# Side-chain recognition between a minibinder and UPF0102 protein B5F54_08980

A leucine on a helix marked the middle of the site studied on the bacterial UPF0102 protein B5F54_08980. In the starting complex, a valine and the aromatic rings of an 84-residue helical minibinder gathered around it, with charged and polar contacts toward the edges. All structures and binding effects described here were computed with a model, not measured.

Target sequence: MPLNSGAFGEEWVARYLQKKGWEILERNYHSRYGEIDMIAVDGPYIVFVEVKTRSADSIAGPLEAVTPGKRKRLIRTALDYLQAHELNLQPRFDVAAVVVGQGEPSVEYLEDAFDGGGYELF

Starting binder sequence: SRKDEILDAGVILFFEFSRDVKEAGLGENLAIAMGAAVKAYKAALKSAEEMEKALEEILKKLPENLKKYFKKFADEFLEEVKKI

The two are predicted to dock like this:
Amino acid sequence: MPLNSGAFGEEWVARYLQKKGWEILERNYHSRYGEIDMIAVDGPYIVFVEVKTRSADSIAGPLEAVTPGKRKRLIRTALDYLQAHELNLQPRFDVAAVVVGQGEPSVEYLEDAFDGGGYELF
Amino acid sequence: SRKDEILDAGVILFFEFSRDVKEAGLGENLAIAMGAAVKAYKAALKSAEEMEKALEEILKKLPENLKKYFKKFADEFLEEVKKI
């Protein structure tokens, strides 16, 4: 089955997170600083999830898909969200890779993929 | 815009504060700490003067064990905000 957009991969991730018992707060959240694919709650954490789709044949790892520029956009967008919603939860940045091969897609999920601190903006 | 500049001034400091509180073993107070940081950020969006007022009020209400971590964040963030 061909995947034609990130929207398909995001649906797979949404199902994955719901099976974990997480509450999904937002899908495809926009700010002028960037976009966050999913925002969810996992216990004391508010989780900002980057969703990637990749071929099973790809040698690229999940962290290679989150470049310094993308990290910058993610943390800026996350703070914009946090100030608007006042949830008072611990922020965490995760990466979900939807791996597409011959059968059903699978999800490679990396919790706490990077730290929002210690990063220079320029 | 001011919003852009304030976000750039604060975003790293905000997440460093979050990490510092977590690493200090103060997880029981984390909701309070994150709420305080968001309040400081929202005040900074208005003005440096509003931020100074908010920081003074926040520090009075914070649990003692959070004050030094919050003050480090707040002092550094306010210094950056004043340059804008």

That leucine was the target's Leu79. The binder's first helix ran across it, reaching from target Tyr33 and Arg76 to Gln90 and Asp115, while its second helix lay beside the target loop around Asn88. Each mutant was compared with the parent sequence, meaning the best design up to that point.

## 1. K3Y

K3Y was predicted to boost binding. Near the start of the binder's first helix, Lys3 had formed a salt bridge with target Asp80. Tyr3 instead hydrogen-bonded to target Asp80 and Gln83 and rested against Tyr33 and Gln83. Tyrosine probably suited this mixed surface because it offers both a ring for packing and a polar hydroxyl. The change was carried forward.

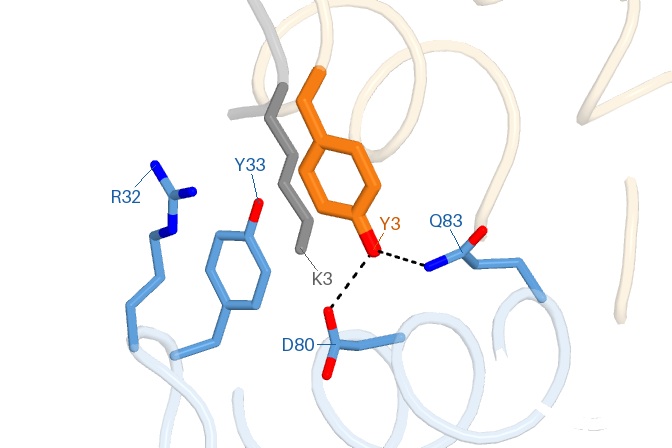
K3Y, with the old side chain in gray, the new one in orange, and target Arg32, Tyr33, Asp80 and Gln83 in blue. The close-ups each come from a single predicted structure, whose polar contacts are dashed; the discussion ignores those that don't recur across predictions.

## 2. S18H

The S18H mutant was far less likely to bind, by the model, and was set aside. Ser18, on the binder's first helix, had hydrogen-bonded to target Gln90 and sat against Pro91. With histidine there, the binder could not be placed reliably. A plausible reading is that a gap suited to a small hydroxyl had no room for an imidazole ring.

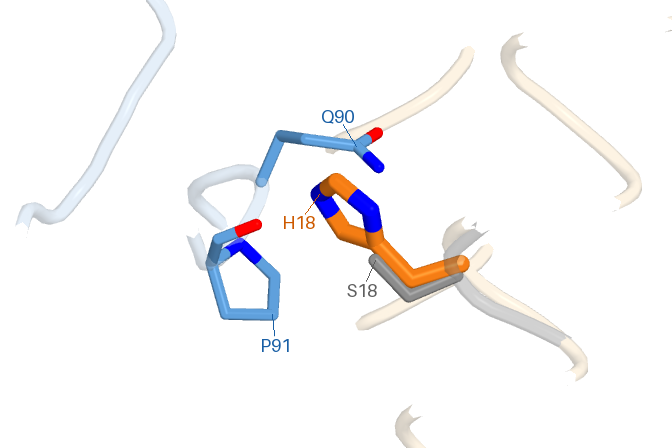
S18H superimposed on the parent pose, beside target Gln90 and Pro91.

## 3. M34R

M34R was predicted to diminish binding sharply, so methionine stayed. From the binder's second helix, Met34 had lain against target Asn88, Leu89 and Pro91. The arginine mutant yielded no dependable arrangement of the complex. Both side chains are long and flexible, but arginine may have paid heavily for bringing a charge into a partly nonpolar patch.

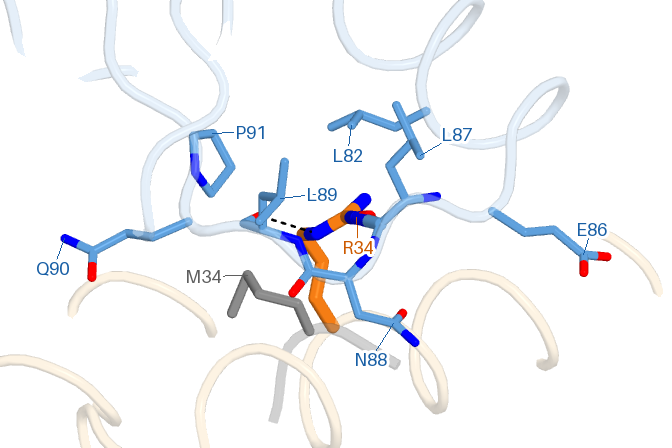
M34R beside target Leu82 and the stretch from Glu86 to Pro91.

## 4. K22F

By the model, K22F made the design more likely to bind. Lys22, late in the binder's first helix, had paired with target Asp112, whereas Phe22 settled against target Pro44, Tyr45 and Gln90. Proline and tyrosine offer good surfaces for an aromatic ring, and this packing seemed to outweigh the salt bridge.

Elsewhere, binder Leu30 gained contact with target Asn88 and Leu89, including a backbone hydrogen bond to Asn88. Binder Tyr3 lost its hydrogen bond to target Asp80 and its hold on Gln83. K22F joined K3Y in the parent sequence.

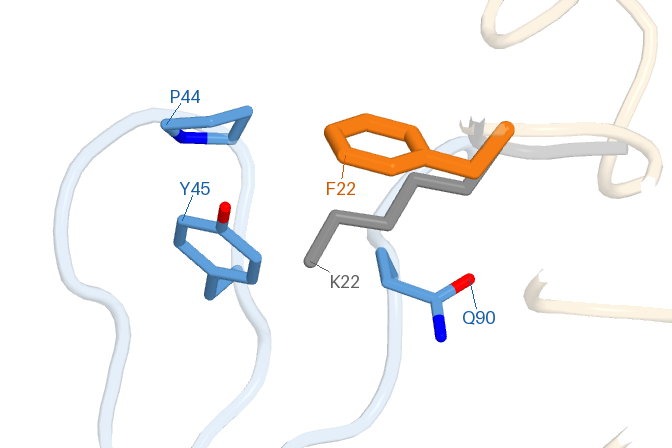
K22F near target Pro44, Tyr45 and Gln90, with the earlier binder superimposed on the new pose.

## 5. L7R + D8E

Together, L7R + D8E were predicted to diminish binding greatly, and neither was kept. On the binder's first helix, Leu7 had nestled against target Tyr33 and Arg76, while Asp8 had paired with Arg76 and touched target Phe122.

In the mutant the binder shifted. Its Arg7 lay against target Ala7 and close to the like-charged Arg27, and its Glu8 approached target Glu11. Binder Val11 and Phe15 lost target Leu79, and binder Tyr3 lost target Tyr33. Repulsion between the new arginine and target Arg76 could have disfavored the original pose, but neither change was tested alone.

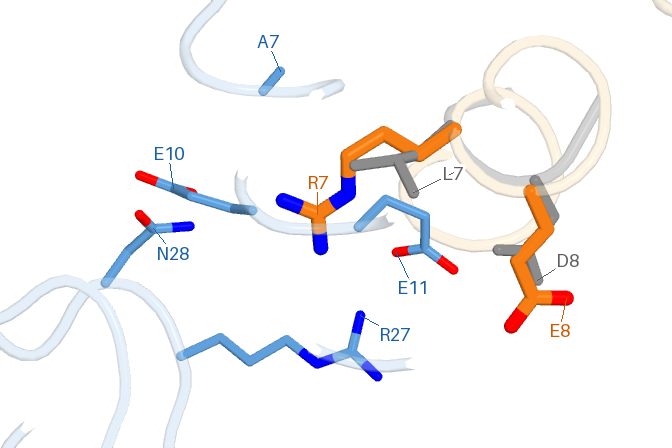
L7R + D8E near target Ala7, Glu11 and Arg27, with the earlier binder superimposed on the new pose.

## 6. A31E

A31E left the design less likely to bind, by the model, and was dropped. Ala31, in the binder's second helix, had touched target Glu86 and made a backbone hydrogen bond to Asn88. Glu31 kept that bond but leaned on Asn88 instead of Glu86. Placing a carboxylate near the target's own glutamate was probably unfavorable.

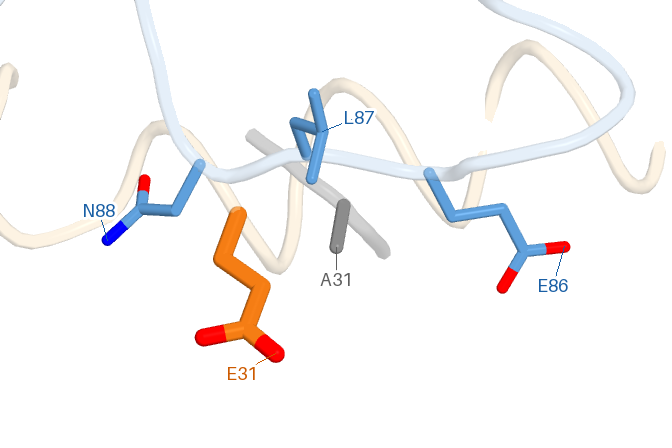
A31E beside target Glu86, Leu87 and Asn88.

## 7. L30Y

L30Y was predicted to diminish binding, and the parent sequence stood. Leu30, early in the binder's second helix, had fitted against target Asn88, Leu89 and Gln90. Tyr30 added a hydrogen bond to Gln90 but gave up Asn88, as did the backbone of binder Ala31. Binder Phe22 also lost target Pro44, and binder Val38 lost target Gln83. Despite new contacts from binder Tyr3, Asp4 and Leu7, the larger ring seemed to have disturbed the fit along the target loop.

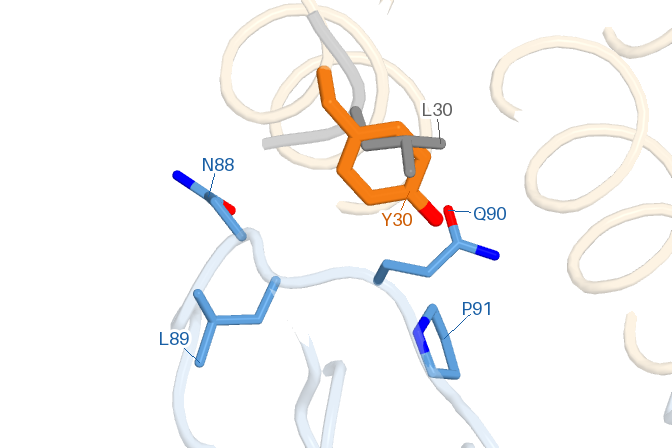
L30Y along target Asn88 to Pro91, with the earlier binder superimposed on the new pose.

## 8. F22T

With F22T, binding became much less likely, by the model, and phenylalanine was retained. Binder Phe22 had covered target Pro44, Tyr45 and Gln90, but the mutant had no well-defined binding mode. Lost packing alone seemed an incomplete explanation, since lysine had supported a defined complex. The branched side chain of threonine, which is short and less suited to a helix, may have added to the cost.

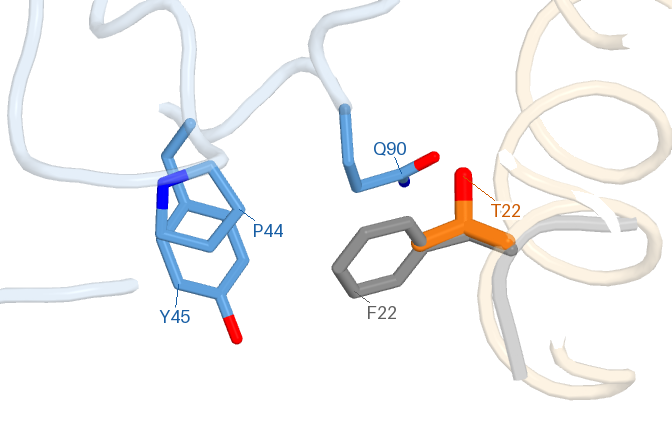
F22T superimposed on the parent pose, near target Pro44, Tyr45 and Gln90.

## 9. E16K

The charge reversal E16K was predicted to boost binding and entered the parent sequence. Glu16, on the binder's first helix, had rested on target Gly117, which Lys16 only grazed. Farther away, binder Asp8 gained a salt bridge to target Lys72, and binder Glu28 a backbone hydrogen bond to target Asn88. The local contacts did not explain the gain, although a positive charge may have better suited a target loop bearing Asp115.

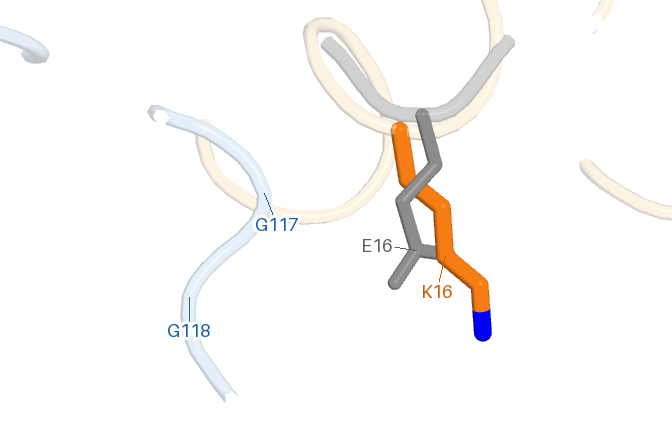
E16K beside target Gly117 and Gly118.

## 10. F22M + E28K

The F22M + E28K mutant was less likely to bind, by the model, and was not adopted. Binder Met22 still reached target Gln90, but no longer Pro44 or Tyr45. In the loop between the binder's first two helices, Lys28 lacked the backbone bond that Glu28 had made to target Asn88 and found no lasting partner.

Binder Leu30 also lost Asn88, and binder Asp8 lost target Lys72, although binder Tyr3 regained target Asp80 and Gln83. This mutant alone could not show which change was responsible.

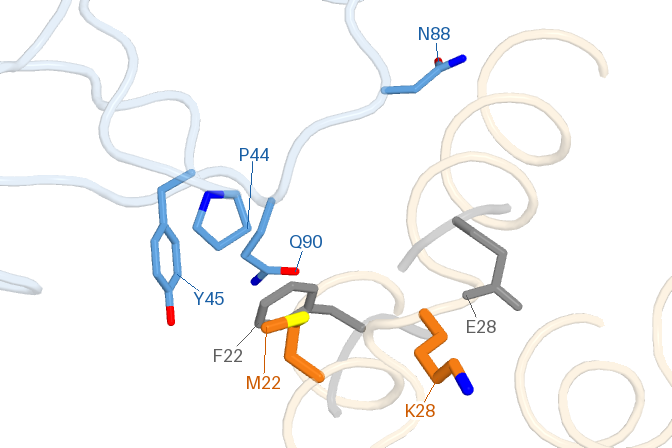
F22M + E28K with target Pro44, Tyr45, Asn88 and Gln90.

## 11. R19Q

R19Q was predicted to diminish binding, so arginine remained. From the binder's first helix, Arg19 had formed salt bridges with target Asp112 and Asp115. The shorter, neutral Gln19 merely brushed target Gln90. The likely cost was leaving that acidic patch without a positive partner.

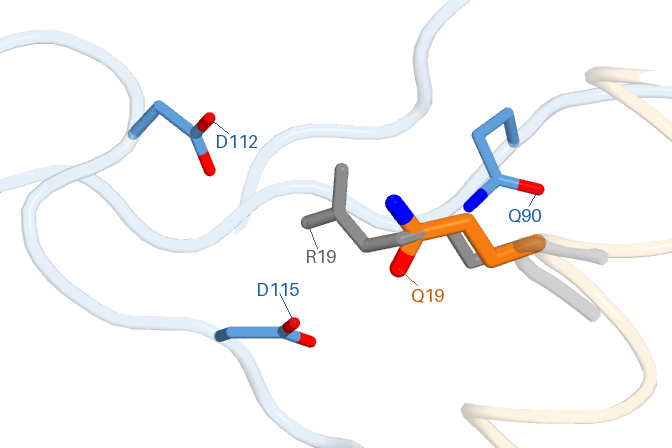
R19Q with target Gln90, Asp112 and Asp115.

## 12. E28K

On its own, E28K left predicted binding essentially unchanged and was not carried forward. The backbone hydrogen bond from binder Glu28 to target Asn88 gave way to a glancing contact, so that bond appeared dispensable. This pointed to F22M, alone or in combination with Lys28, as the source of the decline in mutant 10.

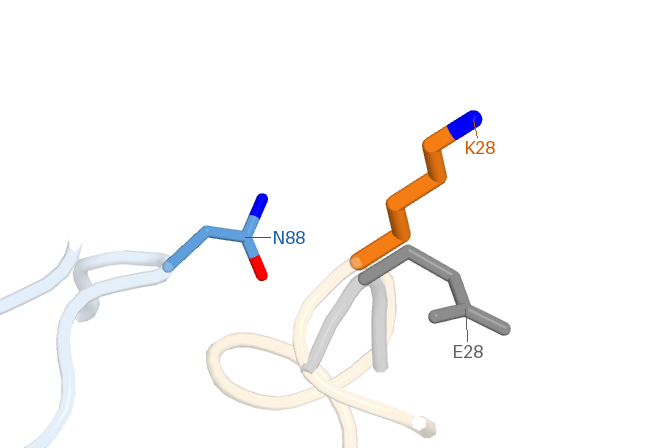
E28K beside target Asn88.

## 13. F14T + Y41I

F14T + Y41I made the design more likely to bind, by the model, and both changes were kept. On the binder's first helix, Phe14 had contacted target Leu79 and Leu82, while Thr14 met only Leu79. On its second helix, a faint contact between Tyr41 and target Gln83 became a faint one between Ile41 and Leu79.

Binder Met34 exchanged target Pro91 for Leu79, and binder Ile12 and Leu13 gained target Phe122, though binder Asp8 lost target Lys72. Removing bulky rings may have let neighboring residues settle more closely, but the benefit could not be assigned to either change.

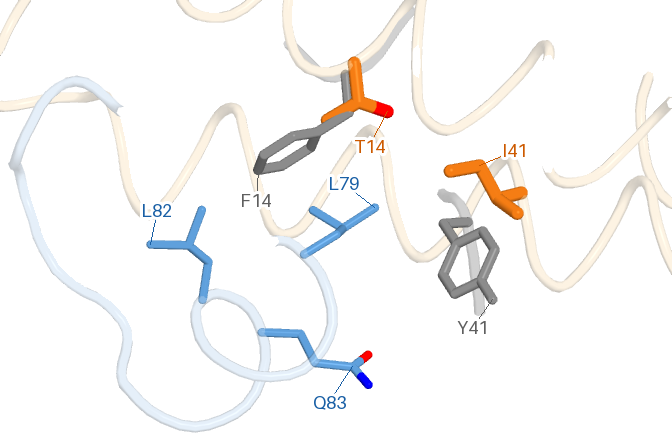
F14T + Y41I facing target Leu79, Leu82 and Gln83.

## 14. R19K

The R19K mutant was about as likely to bind as the parent sequence, by the model, and did not replace it. Binder Lys19 kept the salt bridge to target Asp115 but not the one to Asp112. Set beside R19Q, this suggested that a positive charge mattered more here than the particular shape of arginine.

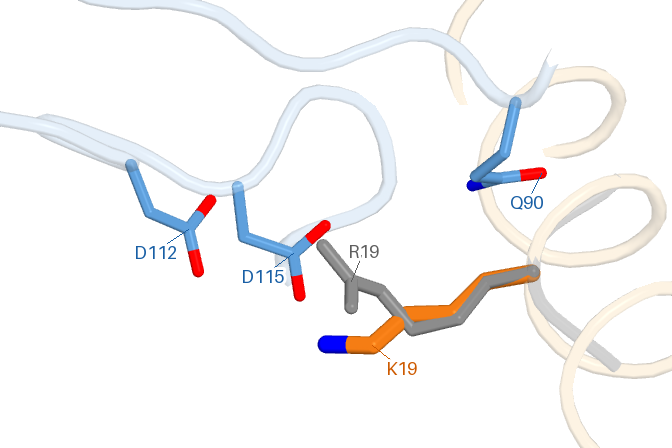
R19K with target Gln90, Asp112 and Asp115.

## 15. D4E

Predicted binding held steady with D4E, and aspartate stayed. Asp4, near the start of the binder's first helix, had formed a salt bridge with target Arg76, which the longer Glu4 hardly touched. That pairing seemed to contribute little, perhaps because binder Asp8 also engaged Arg76.

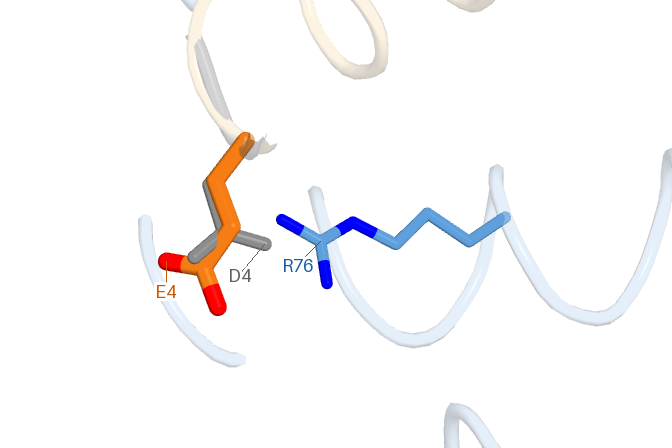
D4E beside target Arg76.

## 16. D8R + F15R

D8R + F15R was predicted to diminish binding severely and was discarded. Binder Asp8 had paired with target Arg76. Binder Phe15, midway along the same helix, had filled a largely nonpolar pocket of target Ile75, Ala78, Leu79, Leu82, Pro91, Phe93 and Gly116.

No trustworthy placement emerged for the mutant. Arg8 would have faced a like charge, and Arg15 would have brought a charge into the pocket. Either could have been costly, and their effects were not separated.

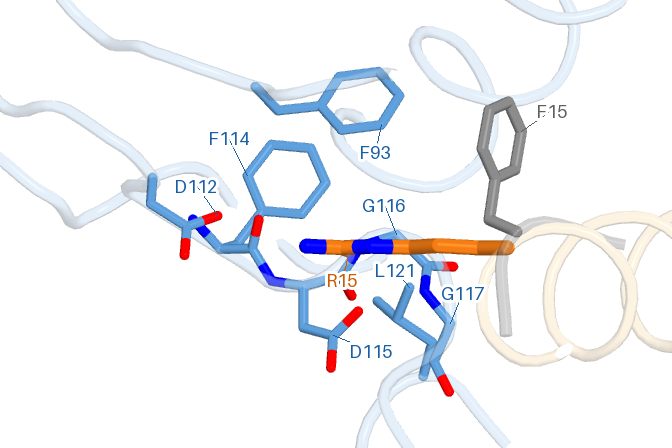
F15R superimposed on the parent pose, with target residues including Phe93, Asp112, Asp115 and Gly116.

## 17. D4G

D4G made no appreciable difference to predicted binding, leaving the parent sequence in place. Binder Gly4 made a backbone hydrogen bond to target Arg76 in place of the salt bridge, and binder Lys16 lost contact with target Gly117. Together with D4E, this implied that the side chain at binder position 4 was of minor importance.

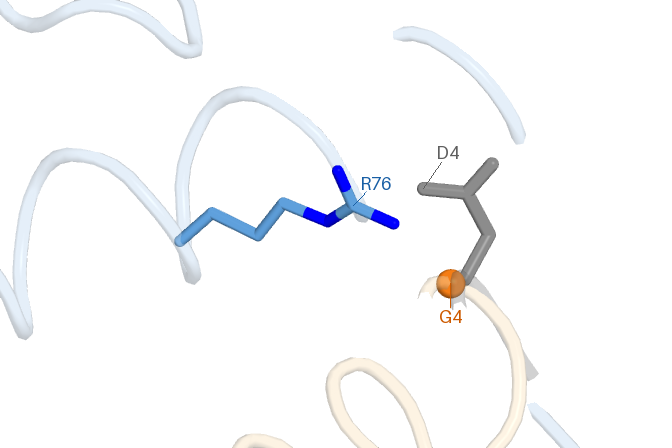
D4G beside target Arg76.

## 18. V11W

By the model, V11W made binding far less likely, and valine was retained. Val11, on the binder's first helix, had fitted against target Ile75, Arg76 and Leu79. Trp11 kept these partners and added target Tyr33, while binder Asp8 regained target Lys72. However, binder Ile12 and Leu13 lost target Phe122, and binder Thr14 lost Leu79. The large indole may have acted as a wedge, extending its own contacts at its neighbors' expense.

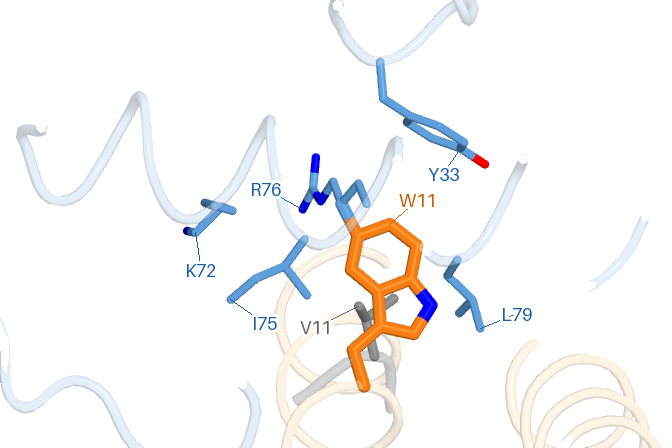
V11W among target Tyr33, Lys72, Ile75, Arg76 and Leu79.

## The resulting design

The best design overall was mutant 13, which carried K3Y + F14T + E16K + K22F + Y41I. By the model, it was far more likely to bind than the starting sequence, and its interface was predicted with confidence.

Final binder sequence: SRYDEILDAGVILTFKFSRDVFEAGLGENLAIAMGAAVKAIKAALKSAEEMEKALEEILKKLPENLKKYFKKFADEFLEEVKKI

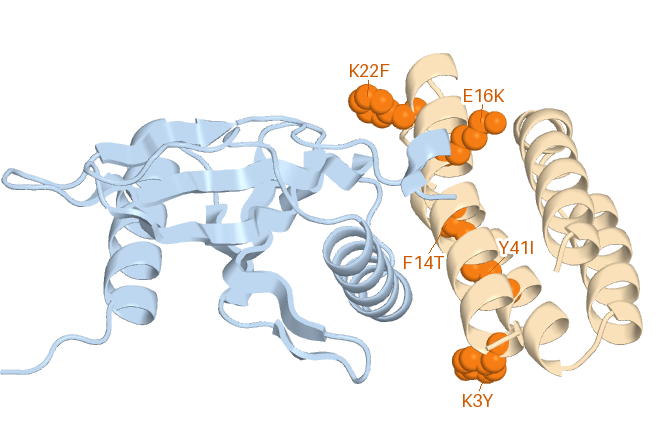
The whole final complex, with the target in pale blue, the binder in pale orange, and side chains that differ from the start as orange spheres.

## What the target asked of a binder

The predictions favored a nonpolar center on the binder's first helix: Leu7 against target Tyr33 and Arg76, a compact Val11 against target Ile75 and Leu79, and Phe15 in the adjoining pocket. Farther along, they favored an aromatic ring at binder position 22, over target Pro44 and Tyr45. On the second helix, Leu30 and Ala31 held the target's Asn88 loop through packing and backbone hydrogen bonds, while Met34 covered target Leu79 and Leu82. Smaller side chains at binder positions 14 and 41 were preferred as a pair.

Around this center, the favored binder had a small Ser18 bonded to target Gln90, arginine or lysine at position 19 facing target Asp115, and Asp8 paired with target Arg76. Tyrosine was preferred to lysine at binder position 3, and lysine to glutamate at 16, while positions 4 and 28 tolerated the substitutions tried.

The predictions argued against extra bulk at binder positions 11, 18 and 30, an acid at 31, arginine at 34, and loss of the charge at 19 or the ring at 22. Arginine at 7 or 15 also looked unfavorable, although each was tested only alongside a change at position 8.